Redesigning an antibody against a Nocardia DUF3558 protein

A tryptophan, its broad indole ring carried on a β-strand, was the most distinctive residue of this site on a DUF3558 domain-containing protein from Nocardia. The binder was an antibody Fv. All structures and binding outcomes here came from a prediction model, not from experiment.

Target sequence: MRTDVLRATMAAAAVALLAAGCGSTTEGEPTAAGSNTASTTRNLDEIEIFNPCSELSDEALESAGLDPSSKGVITDPPSGPSTWRVCNWTPSDKQFAIGVFSTSHTLEESRKNDDLTDFKDVTVGSREGLSFRDKSTPAGDGCYVAFAAEQGMFEISADWLRRGKRDVDICSIALDHAIELEPHLPK

Starting binder: VH: EVQLVESGPALVKPTQTLTLTCSFSGFKSLKDLRSVSWIRQPPGKALEWLALIIDVRHMLYITYSSSLKTRLTISKDTSKSQVVLTMTNMDPVDTATYYCARNKYLFAFIYQYIDLWGRGTLVTVSS VL: QPVLTQPPSASGTPGQRVTISCSGSSSIMGRGEVSWYQQVPGTAPKLLIYGFDERQSGVPDRFSGSKSATSASLAISGLQSEDEADYYCAAFVNIDQLAIVFGGGTKLTVL

Predicted complex (target, then binder):
Amino acid sequence: MRTDVLRATMAAAAVALLAAGCGSTTEGEPTAAGSNTASTTRNLDEIEIFNPCSELSDEALESAGLDPSSKGVITDPPSGPSTWRVCNWTPSDKQFAIGVFSTSHTLEESRKNDDLTDFKDVTVGSREGLSFRDKSTPAGDGCYVAFAAEQGMFEISADWLRRGKRDVDICSIALDHAIELEPHLPK
Amino acid sequence: EVQLVESGPALVKPTQTLTLTCSFSGFKSLKDLRSVSWIRQPPGKALEWLALIIDVRHMLYITYSSSLKTRLTISKDTSKSQVVLTMTNMDPVDTATYYCARNKYLFAFIYQYIDLWGRGTLVTVSS
Amino acid sequence: QPVLTQPPSASGTPGQRVTISCSGSSSIMGRGEVSWYQQVPGTAPKLLIYGFDERQSGVPDRFSGSKSATSASLAISGLQSEDEADYYCAAFVNIDQLAIVFGGGTKLTVL
């Protein structure tokens, strides 16, 4: 049984590969039998994803040092399919913002994304994770820590909100908050 | 040199659909096209925001002015370095100069400002 | 609908200091960053100030910005005749979606 599908944004990838020649290899050369896997194609739009904007409790946020009243909705469509749901919060001193990115996209996709850089393996509680930056963000200004979930992936971003308070590694801030929030996010 | 150029019809009849294109020149990086707004200004009146499109990693985030959202569609073609705005059912009150603008992150994608404006294009919706 | 409020007009004589206010709710001022734009009649707006008080490259230092809990201000010291223009404040806000809110604009006359 085999599968697989393209994401709207990365058609080539998802589907693709699937692709591997369909089935179809010539009989003389073994191939790979990879072409007839379960056809269940991962349709990102049909995967129900956790909504951090409504499902993270005030207690979870406060335990991570975040002010629940600082919630900013980045994307949380009230209905219809969504491959991302994203909210952010700040600590009370507003030195940085912490984003919680809930998605049906995967950690493997992040590893292959040419817009990301400075990949480092990290540990988030009991989950294996990945630290990285967006190439378009100057080094030191922001960082992401991501880890896998059954739905796909969570990412915790950290971004400075104040010029001049940059003595701490922003990736350490992202990791610390990922560790604090991970117990409140689905497996 | 980095420039934004709006293009589209100068004259539109009532009920027609307006299509405007914002072309970016001097930009070869995906990050230069991450966040774009459309703004309009009726003659002698204030600036009014219409639509925003942001490319945040794998997420294409689009928002519209709440009063106009049923009439607006914004899209982005990074291969052509273009952003397109469509506005349906034009009315004489929609006569305005239409601007495209690039937004820049101050600290994170939720804290932005407009750093570059196009010259604008006047669209008249005539009798 | 979030609103930023500016006085419709302001005036001063050359050499004076003029301040233009931009007021909004605490949700706008606490969640967004204010920027200021100058629009000379017949031209597109251009950025003066971002992040409440950061001056864009090439803007004379007689332009400055400041903030309080519910307002932002643009100050122009040493007023000059070429400062006669319309001035807009704006904020990116995130209440139920990311949006840009413009103030109504202030027409500055140099007497």

Binder residues are marked HC (heavy chain) or LC (light chain), and unmarked residues belong to the target. Numbering runs sequentially along each chain, without an antibody numbering scheme. Each design was made from, and compared with, the best so far, called the baseline.

1. The first design was HC Met59→Asp + HC Phe107→Ile + HC Ala108→Thr. The methionine, in CDR-H2, had rested on Trp84; in CDR-H3, the phenylalanine had met Trp160 and Leu161, and the alanine Asp159. Scored against the target, the variant showed a large predicted gain in affinity and became the baseline. In a shifted pose, HC Asp59 hydrogen-bonded to Thr83 and Trp84, HC Ile107 lay against Asp159 and Leu161, and HC Thr108 made only glancing contact. The new hydrogen bonds plausibly helped, though no swap was tested alone.

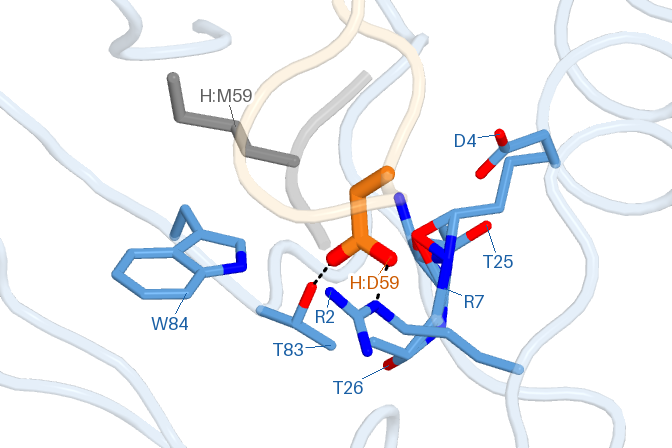
HC Met59→Asp near Thr83 and Trp84, with the old binder laid onto the new pose: old side chain gray, new one orange, target residues blue. The close-ups each come from a single predicted structure, whose polar contacts are dashed; some don't hold up in repeat predictions, and the text doesn't count them.

2. Next came HC Asp59→Glu + LC Gly51→Asn + LC Asn94→Lys. The aspartate had bonded to Thr83 and Trp84, the glycine had grazed Arg162, and the asparagine, in CDR-L3, had sat on Gly72 with a backbone-to-backbone hydrogen bond to Val73. Per the model, these swaps probably impaired recognition severely. No reliable pose emerged, so the cause could not be traced.

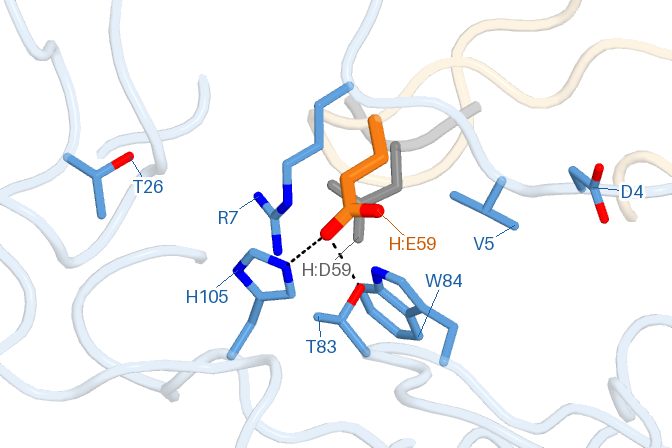
HC Asp59→Glu with Thr83, Trp84 and His105.

3. HC Leu60→Asn replaced a CDR-H2 leucine that had touched Ala8, near the target's N-terminus. In this binder, the swap was predicted to boost binding, and it was carried forward. The asparagine found no steady partner, and the pose shifted. The contacts did not explain the gain, although a polar side chain may suit a largely exposed position.

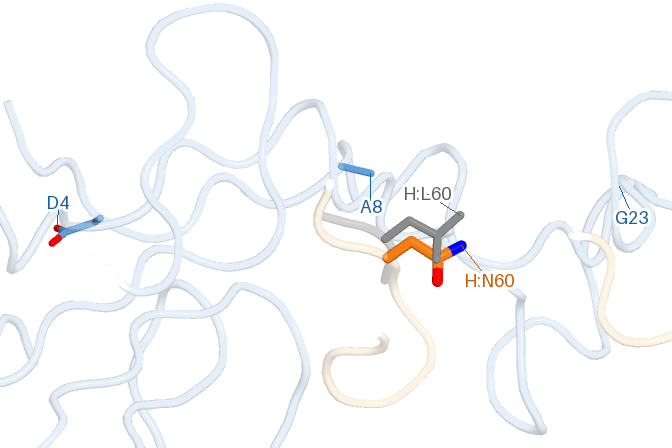
HC Leu60→Asn with Asp4, Ala8 and Gly23.

4. This design combined HC Val56→Leu + HC Arg57→Gln + LC Arg31→Lys. Both HC residues had leaned on Trp84, and HC Arg57 had also met Leu116 and Tyr144 and formed a salt bridge with Glu155. LC Arg31 had bonded to the backbone of Ser69 and Lys71. Scoring the variant gave a large predicted loss in affinity. The model could not place it confidently; since glutamine cannot form a salt bridge, the missing charge was one suspect.

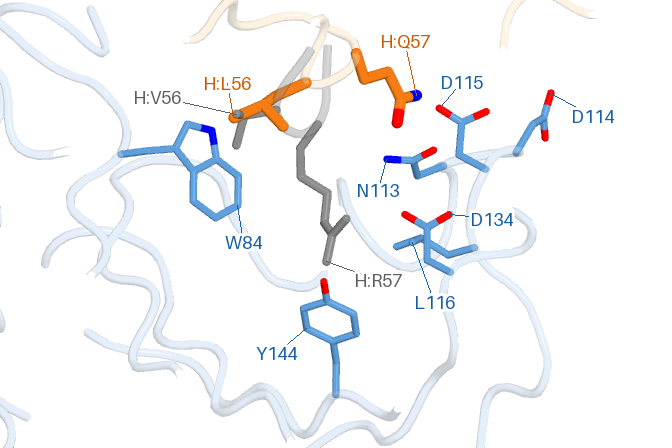
HC Arg57→Gln and HC Val56→Leu, laid onto the earlier pose, with Trp84, Leu116 and Tyr144.

5. The swaps were HC Asp59→Met + LC Arg31→Glu + LC Glu54→Ser. The old residues had bonded, respectively, to Thr83, Trp84 and His105, to the Ser69 and Lys71 backbone, and to Arg162. According to the model, recognition probably suffered greatly. HC Met59 still lay on Trp84 but made no hydrogen bonds, LC Glu31 met Lys94, and LC Ser54 formed no salt bridge. Losing polar links on both chains was a likely cause.

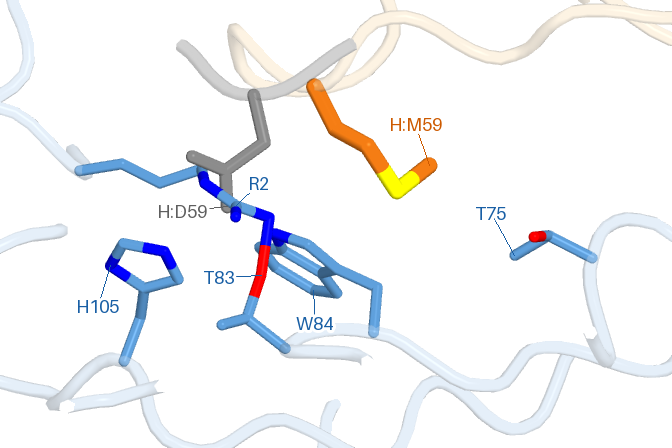
HC Asp59→Met with Thr75, Thr83, Trp84 and His105.

6. Four swaps came together: HC Lys31→Leu + HC His58→Asn + LC Met29→Ile + LC Phe52→Asp. The lysine had paired with Asp115 and the histidine had hydrogen-bonded to Asn113, while neither LC residue had a steady contact. The set was predicted to boost binding greatly and became the baseline. HC Leu31 settled against Asp115 and Ser136, HC Asn58 only brushed the target, and LC Ile29 stayed clear. LC Asp52 formed a salt bridge with Arg162, and the shifted pose brought HC Ile110 onto Asn88 and Ala97. Either change might have outweighed the lost bonds.

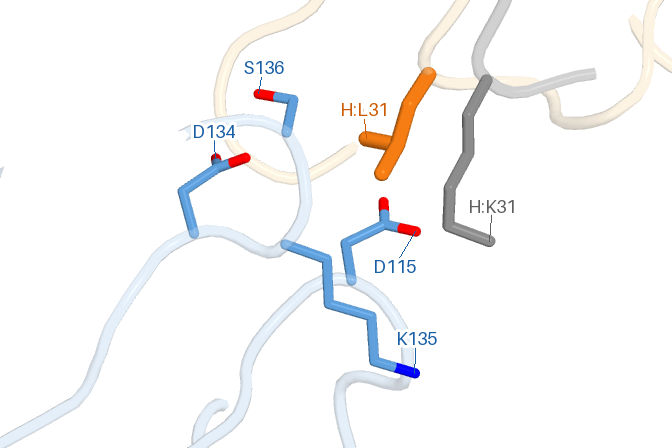
HC Lys31→Leu with Asp115, Asp134, Lys135 and Ser136.

7. HC Arg57→Asp + HC Asp59→Arg + HC Leu106→Pro reversed two charges. The arginine had bridged to Asp134 and Glu155, the aspartate had bonded to Thr83, Trp84 and His105, and the leucine had skimmed Arg162. Against the target, the variant showed a steep drop in computed affinity. HC Asp57 bonded to Asn113 but lay close to the like-charged Asp115, and HC Arg59 touched Trp84 without hydrogen bonding. An acid was probably ill suited to this acidic patch.

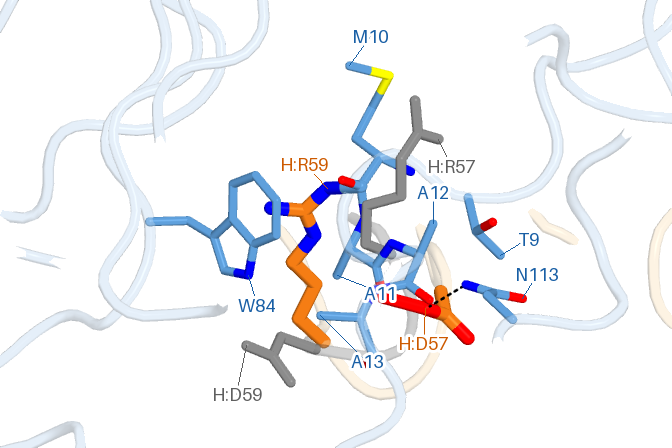
HC Arg57→Asp and HC Asp59→Arg with Trp84, Asn113 and target residues 9–13.

8. The next design was HC Arg34→Tyr + HC Phe109→Tyr + LC Arg31→His + LC Asp96→Phe. HC Arg34, in CDR-H1, had held Asp134 and Ser136, and HC Phe109 had nestled against Ile74 and Phe101; both LC residues had been marginal. Per the model, recognition was probably much impaired. HC Tyr34 lost the target and HC Tyr109 only grazed Ile74 and Asn88, suggesting that both a salt bridge and a hydrophobic anchor were missed.

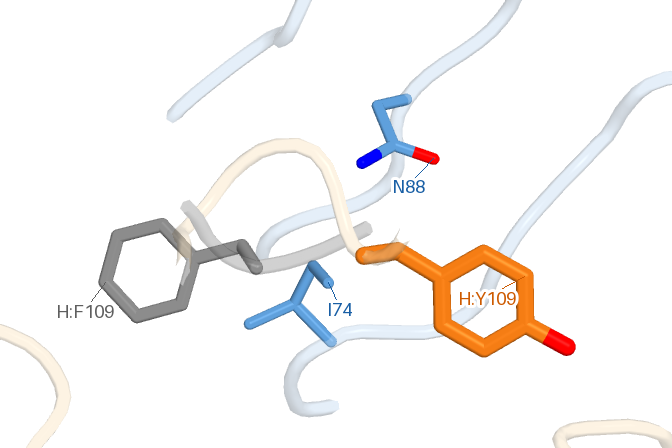
HC Phe109→Tyr with Ile74 and Asn88, the old binder laid onto the new pose.

9. HC Arg34→Lys + LC Glu33→Phe + LC Asn94→Tyr changed residues that had engaged Asp134 and Ser136, Arg162, and Gly72 and Val73, respectively. In this binder, the swaps sharply reduced predicted binding. HC Lys34 paired with Asp115 instead, and LC Phe33 made no salt bridge. LC Tyr94 spread across Gly72, Val73 and Ile74 and bonded to the Thr75 backbone, but CDR-H2 lost contacts with Trp84 and Pro77. Local gains apparently came at the expense of the overall fit.

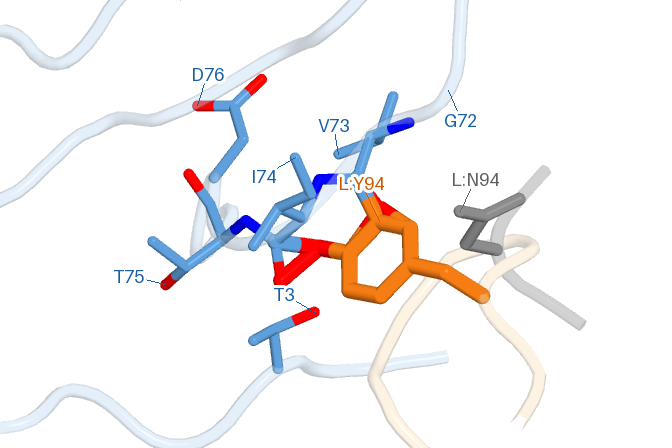
LC Asn94→Tyr beside Gly72, Val73, Ile74 and Thr75.

10. This design carried HC Leu31→Tyr + HC Val56→Met + HC Asn60→His + LC Ile95→Trp. The leucine had lain on Asp115 and Ser136 and the valine on Trp84; the other two had scarcely reached the target. The variant scored as a large loss in predicted affinity. HC Tyr31 added a bond to the Asp115 backbone, while HC Met56 left Trp84 for Phe101. The pose held, and the contacts explained little beyond hinting that leaving Trp84 was costly.

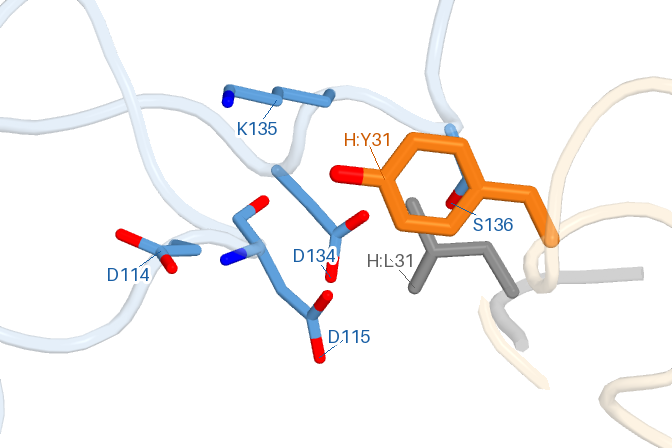
HC Leu31→Tyr with Asp115, Lys135 and Ser136.

11. LC Asn94→Leu altered only the residue that had met Gly72 and the Val73 backbone. The model indicated that it probably weakened recognition substantially. The leucine touched Gly72 and Ile74, but the backbone bond vanished, and the shifted HC lost contacts with Trp84, Pro77 and Ala97. Leucine resembles asparagine in size, so its hydrophobicity or shape may have unseated the loop.

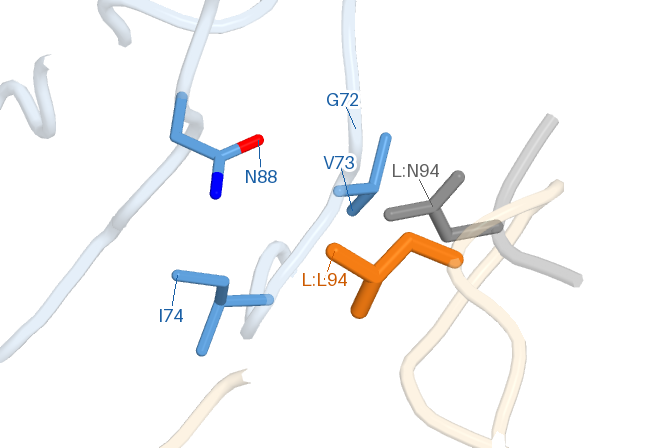
LC Asn94→Leu with Gly72, Val73, Ile74 and Asn88.

12. The swaps were HC Ile54→Thr + HC Phe109→Asp + LC Asp53→Tyr + LC Asn94→Phe. The old residues had, in order, brushed Ile74, rested on Ile74 and Phe101, paired with Arg162, and held Gly72 and Val73. Binding was predicted to fall heavily. The antibody took a different pose, with neither new HC residue in steady contact and LC Phe94 on Val73 and Asp76. A carboxylate was probably a poor match for the hydrophobic patch, though other anchors changed too.

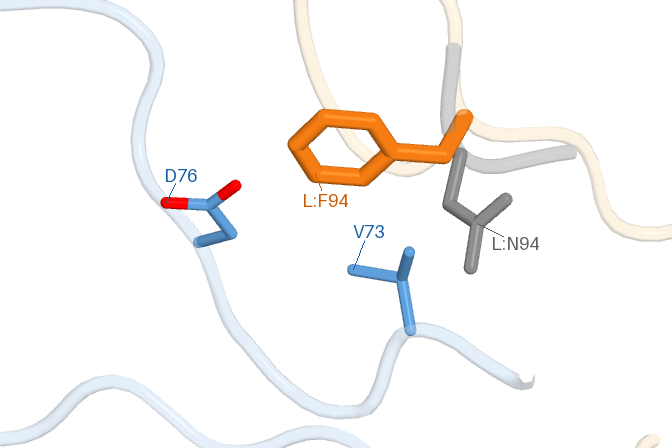
LC Asn94→Phe with Val73 and Asp76, the old binder laid onto the new pose.

13. LC Gly51→Asp changed a CDR-L2 residue whose backbone had hydrogen-bonded to Arg162. Scored against the target, it showed essentially no change in predicted affinity and was not kept. The aspartate preserved that bond and added a salt bridge. With LC Glu33, LC Asp52 and LC Asp53 already around Arg162, another acid may have been redundant.

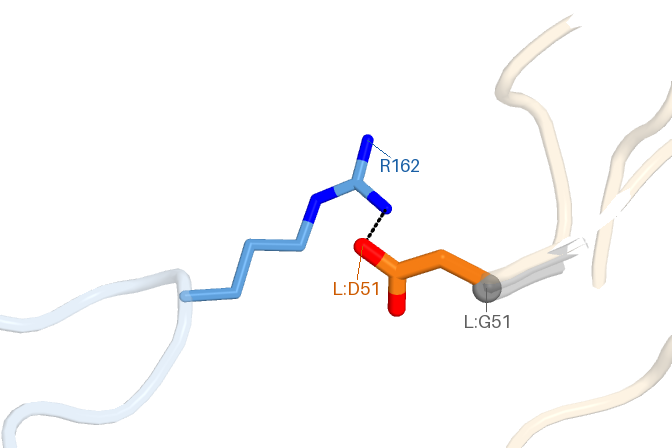
LC Gly51→Asp with Arg162.

14. Next was HC Leu31→His + HC Val56→Ile + LC Asp52→Lys, at residues that had met Asp115 and Ser136, Trp84, and Arg162, respectively. Per the model, recognition probably deteriorated badly. HC His31 hydrogen-bonded to Asp115, but HC Ile56 left Trp84 and LC Lys52 put a positive charge beside Arg162. Turning attraction into repulsion likely contributed.

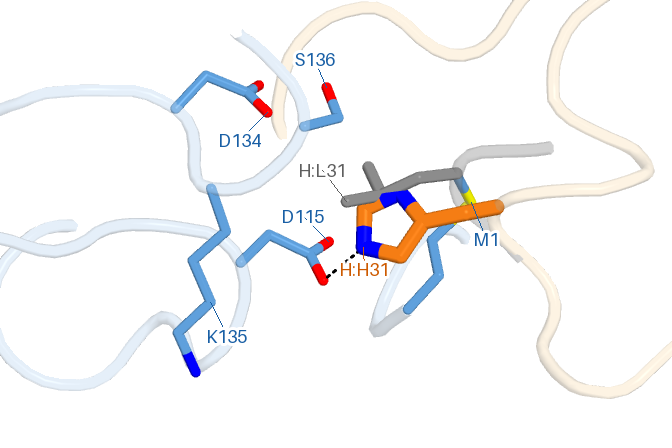
HC Leu31→His with Asp115, Lys135 and Ser136.

15. LC Arg31→Thr replaced a CDR-L1 arginine that by then only skimmed Ser69, Ser70 and Lys94. In this binder, the swap was predicted to leave binding about the same, and the baseline stood. The threonine made no steady contact. Elsewhere, LC Asp52 lost its bridge to Arg162 while LC Asp53 gained one to Arg163. The old side chain apparently contributed little in this pose.

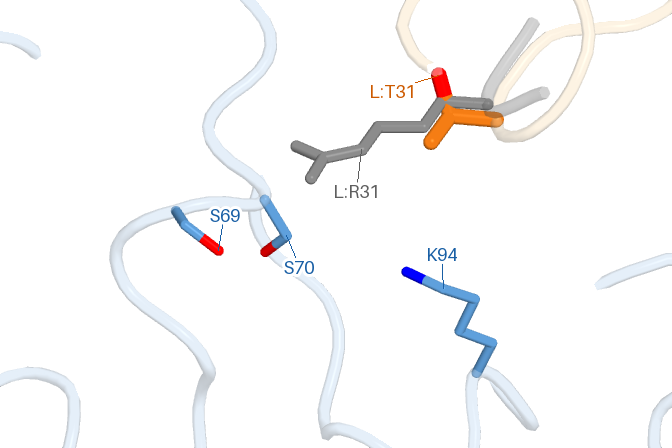
LC Arg31→Thr with Ser69, Ser70 and Lys94.

16. HC Val56→Arg + HC Asp59→Phe + LC Asn94→Thr changed the valine on Trp84, the aspartate bonded to Thr83, Trp84 and His105, and the asparagine at Gly72 and Val73. The variant showed a large loss in computed affinity. LC Thr94 kept the backbone bond, and HC Arg56 reached Glu155, but HC Arg57 lost Trp84 and Asp134, and HC Phe59 made no hydrogen bonds. The new salt bridge probably could not repay the disruption around Trp84.

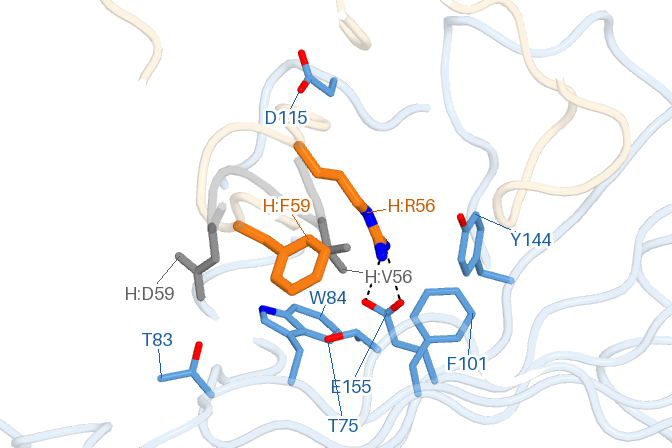
HC Asp59→Phe and HC Val56→Arg with Thr83, Trp84, Phe101 and Glu155.

Design 6 was the best overall, carrying its own swaps and those of designs 1 and 3. Its interface was modelled with confidence, and its predicted binding far exceeded that of the starting antibody.

Final binder: VH: EVQLVESGPALVKPTQTLTLTCSFSGFKSLLDLRSVSWIRQPPGKALEWLALIIDVRNDNYITYSSSLKTRLTISKDTSKSQVVLTMTNMDPVDTATYYCARNKYLITFIYQYIDLWGRGTLVTVSS VL: QPVLTQPPSASGTPGQRVTISCSGSSSIIGRGEVSWYQQVPGTAPKLLIYGDDERQSGVPDRFSGSKSATSASLAISGLQSEDEADYYCAAFVNIDQLAIVFGGGTKLTVL

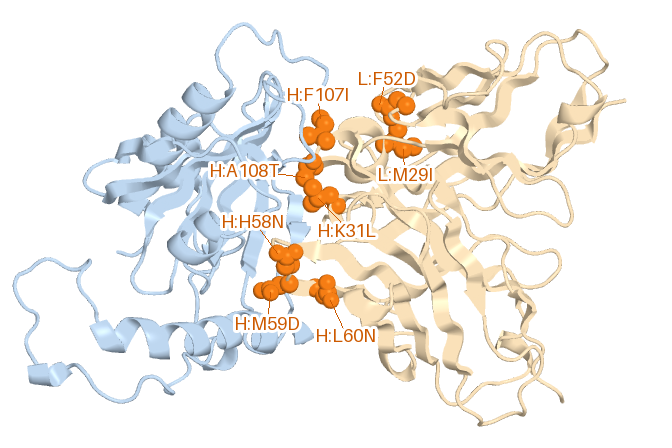
The whole final complex, with the target pale blue, the binder pale orange and side chains that differ from the start as orange spheres.

The predictions favored a close fit around Trp84: a small hydrophobic HC Val56, a short hydrogen-bonding HC Asp59, and HC Tyr61, which was never varied. They favored arginines at HC 34 and HC 57 for Asp134 and Glu155, and LC acids at 33, 52 and 53 for Arg162. In CDR-H3, hydrophobic HC Phe109 covered Ile74 and Phe101, flanked by HC Ile107 and HC Ile110, while HC Thr108 bonded to Ser136 and Thr137. At LC 94, the evidence pointed to keeping asparagine, as even threonine, which retained the Val73 bond, appeared in a poorer design.

The changes to avoid, by these predictions, were larger side chains at HC 56 or HC 59, added polarity at HC 109, leucine or aromatics at LC 94, and like charges beside Asp115 or Arg162. Of these, only LC Asn94→Leu was tested alone, so the rest remained inferences from combined swaps.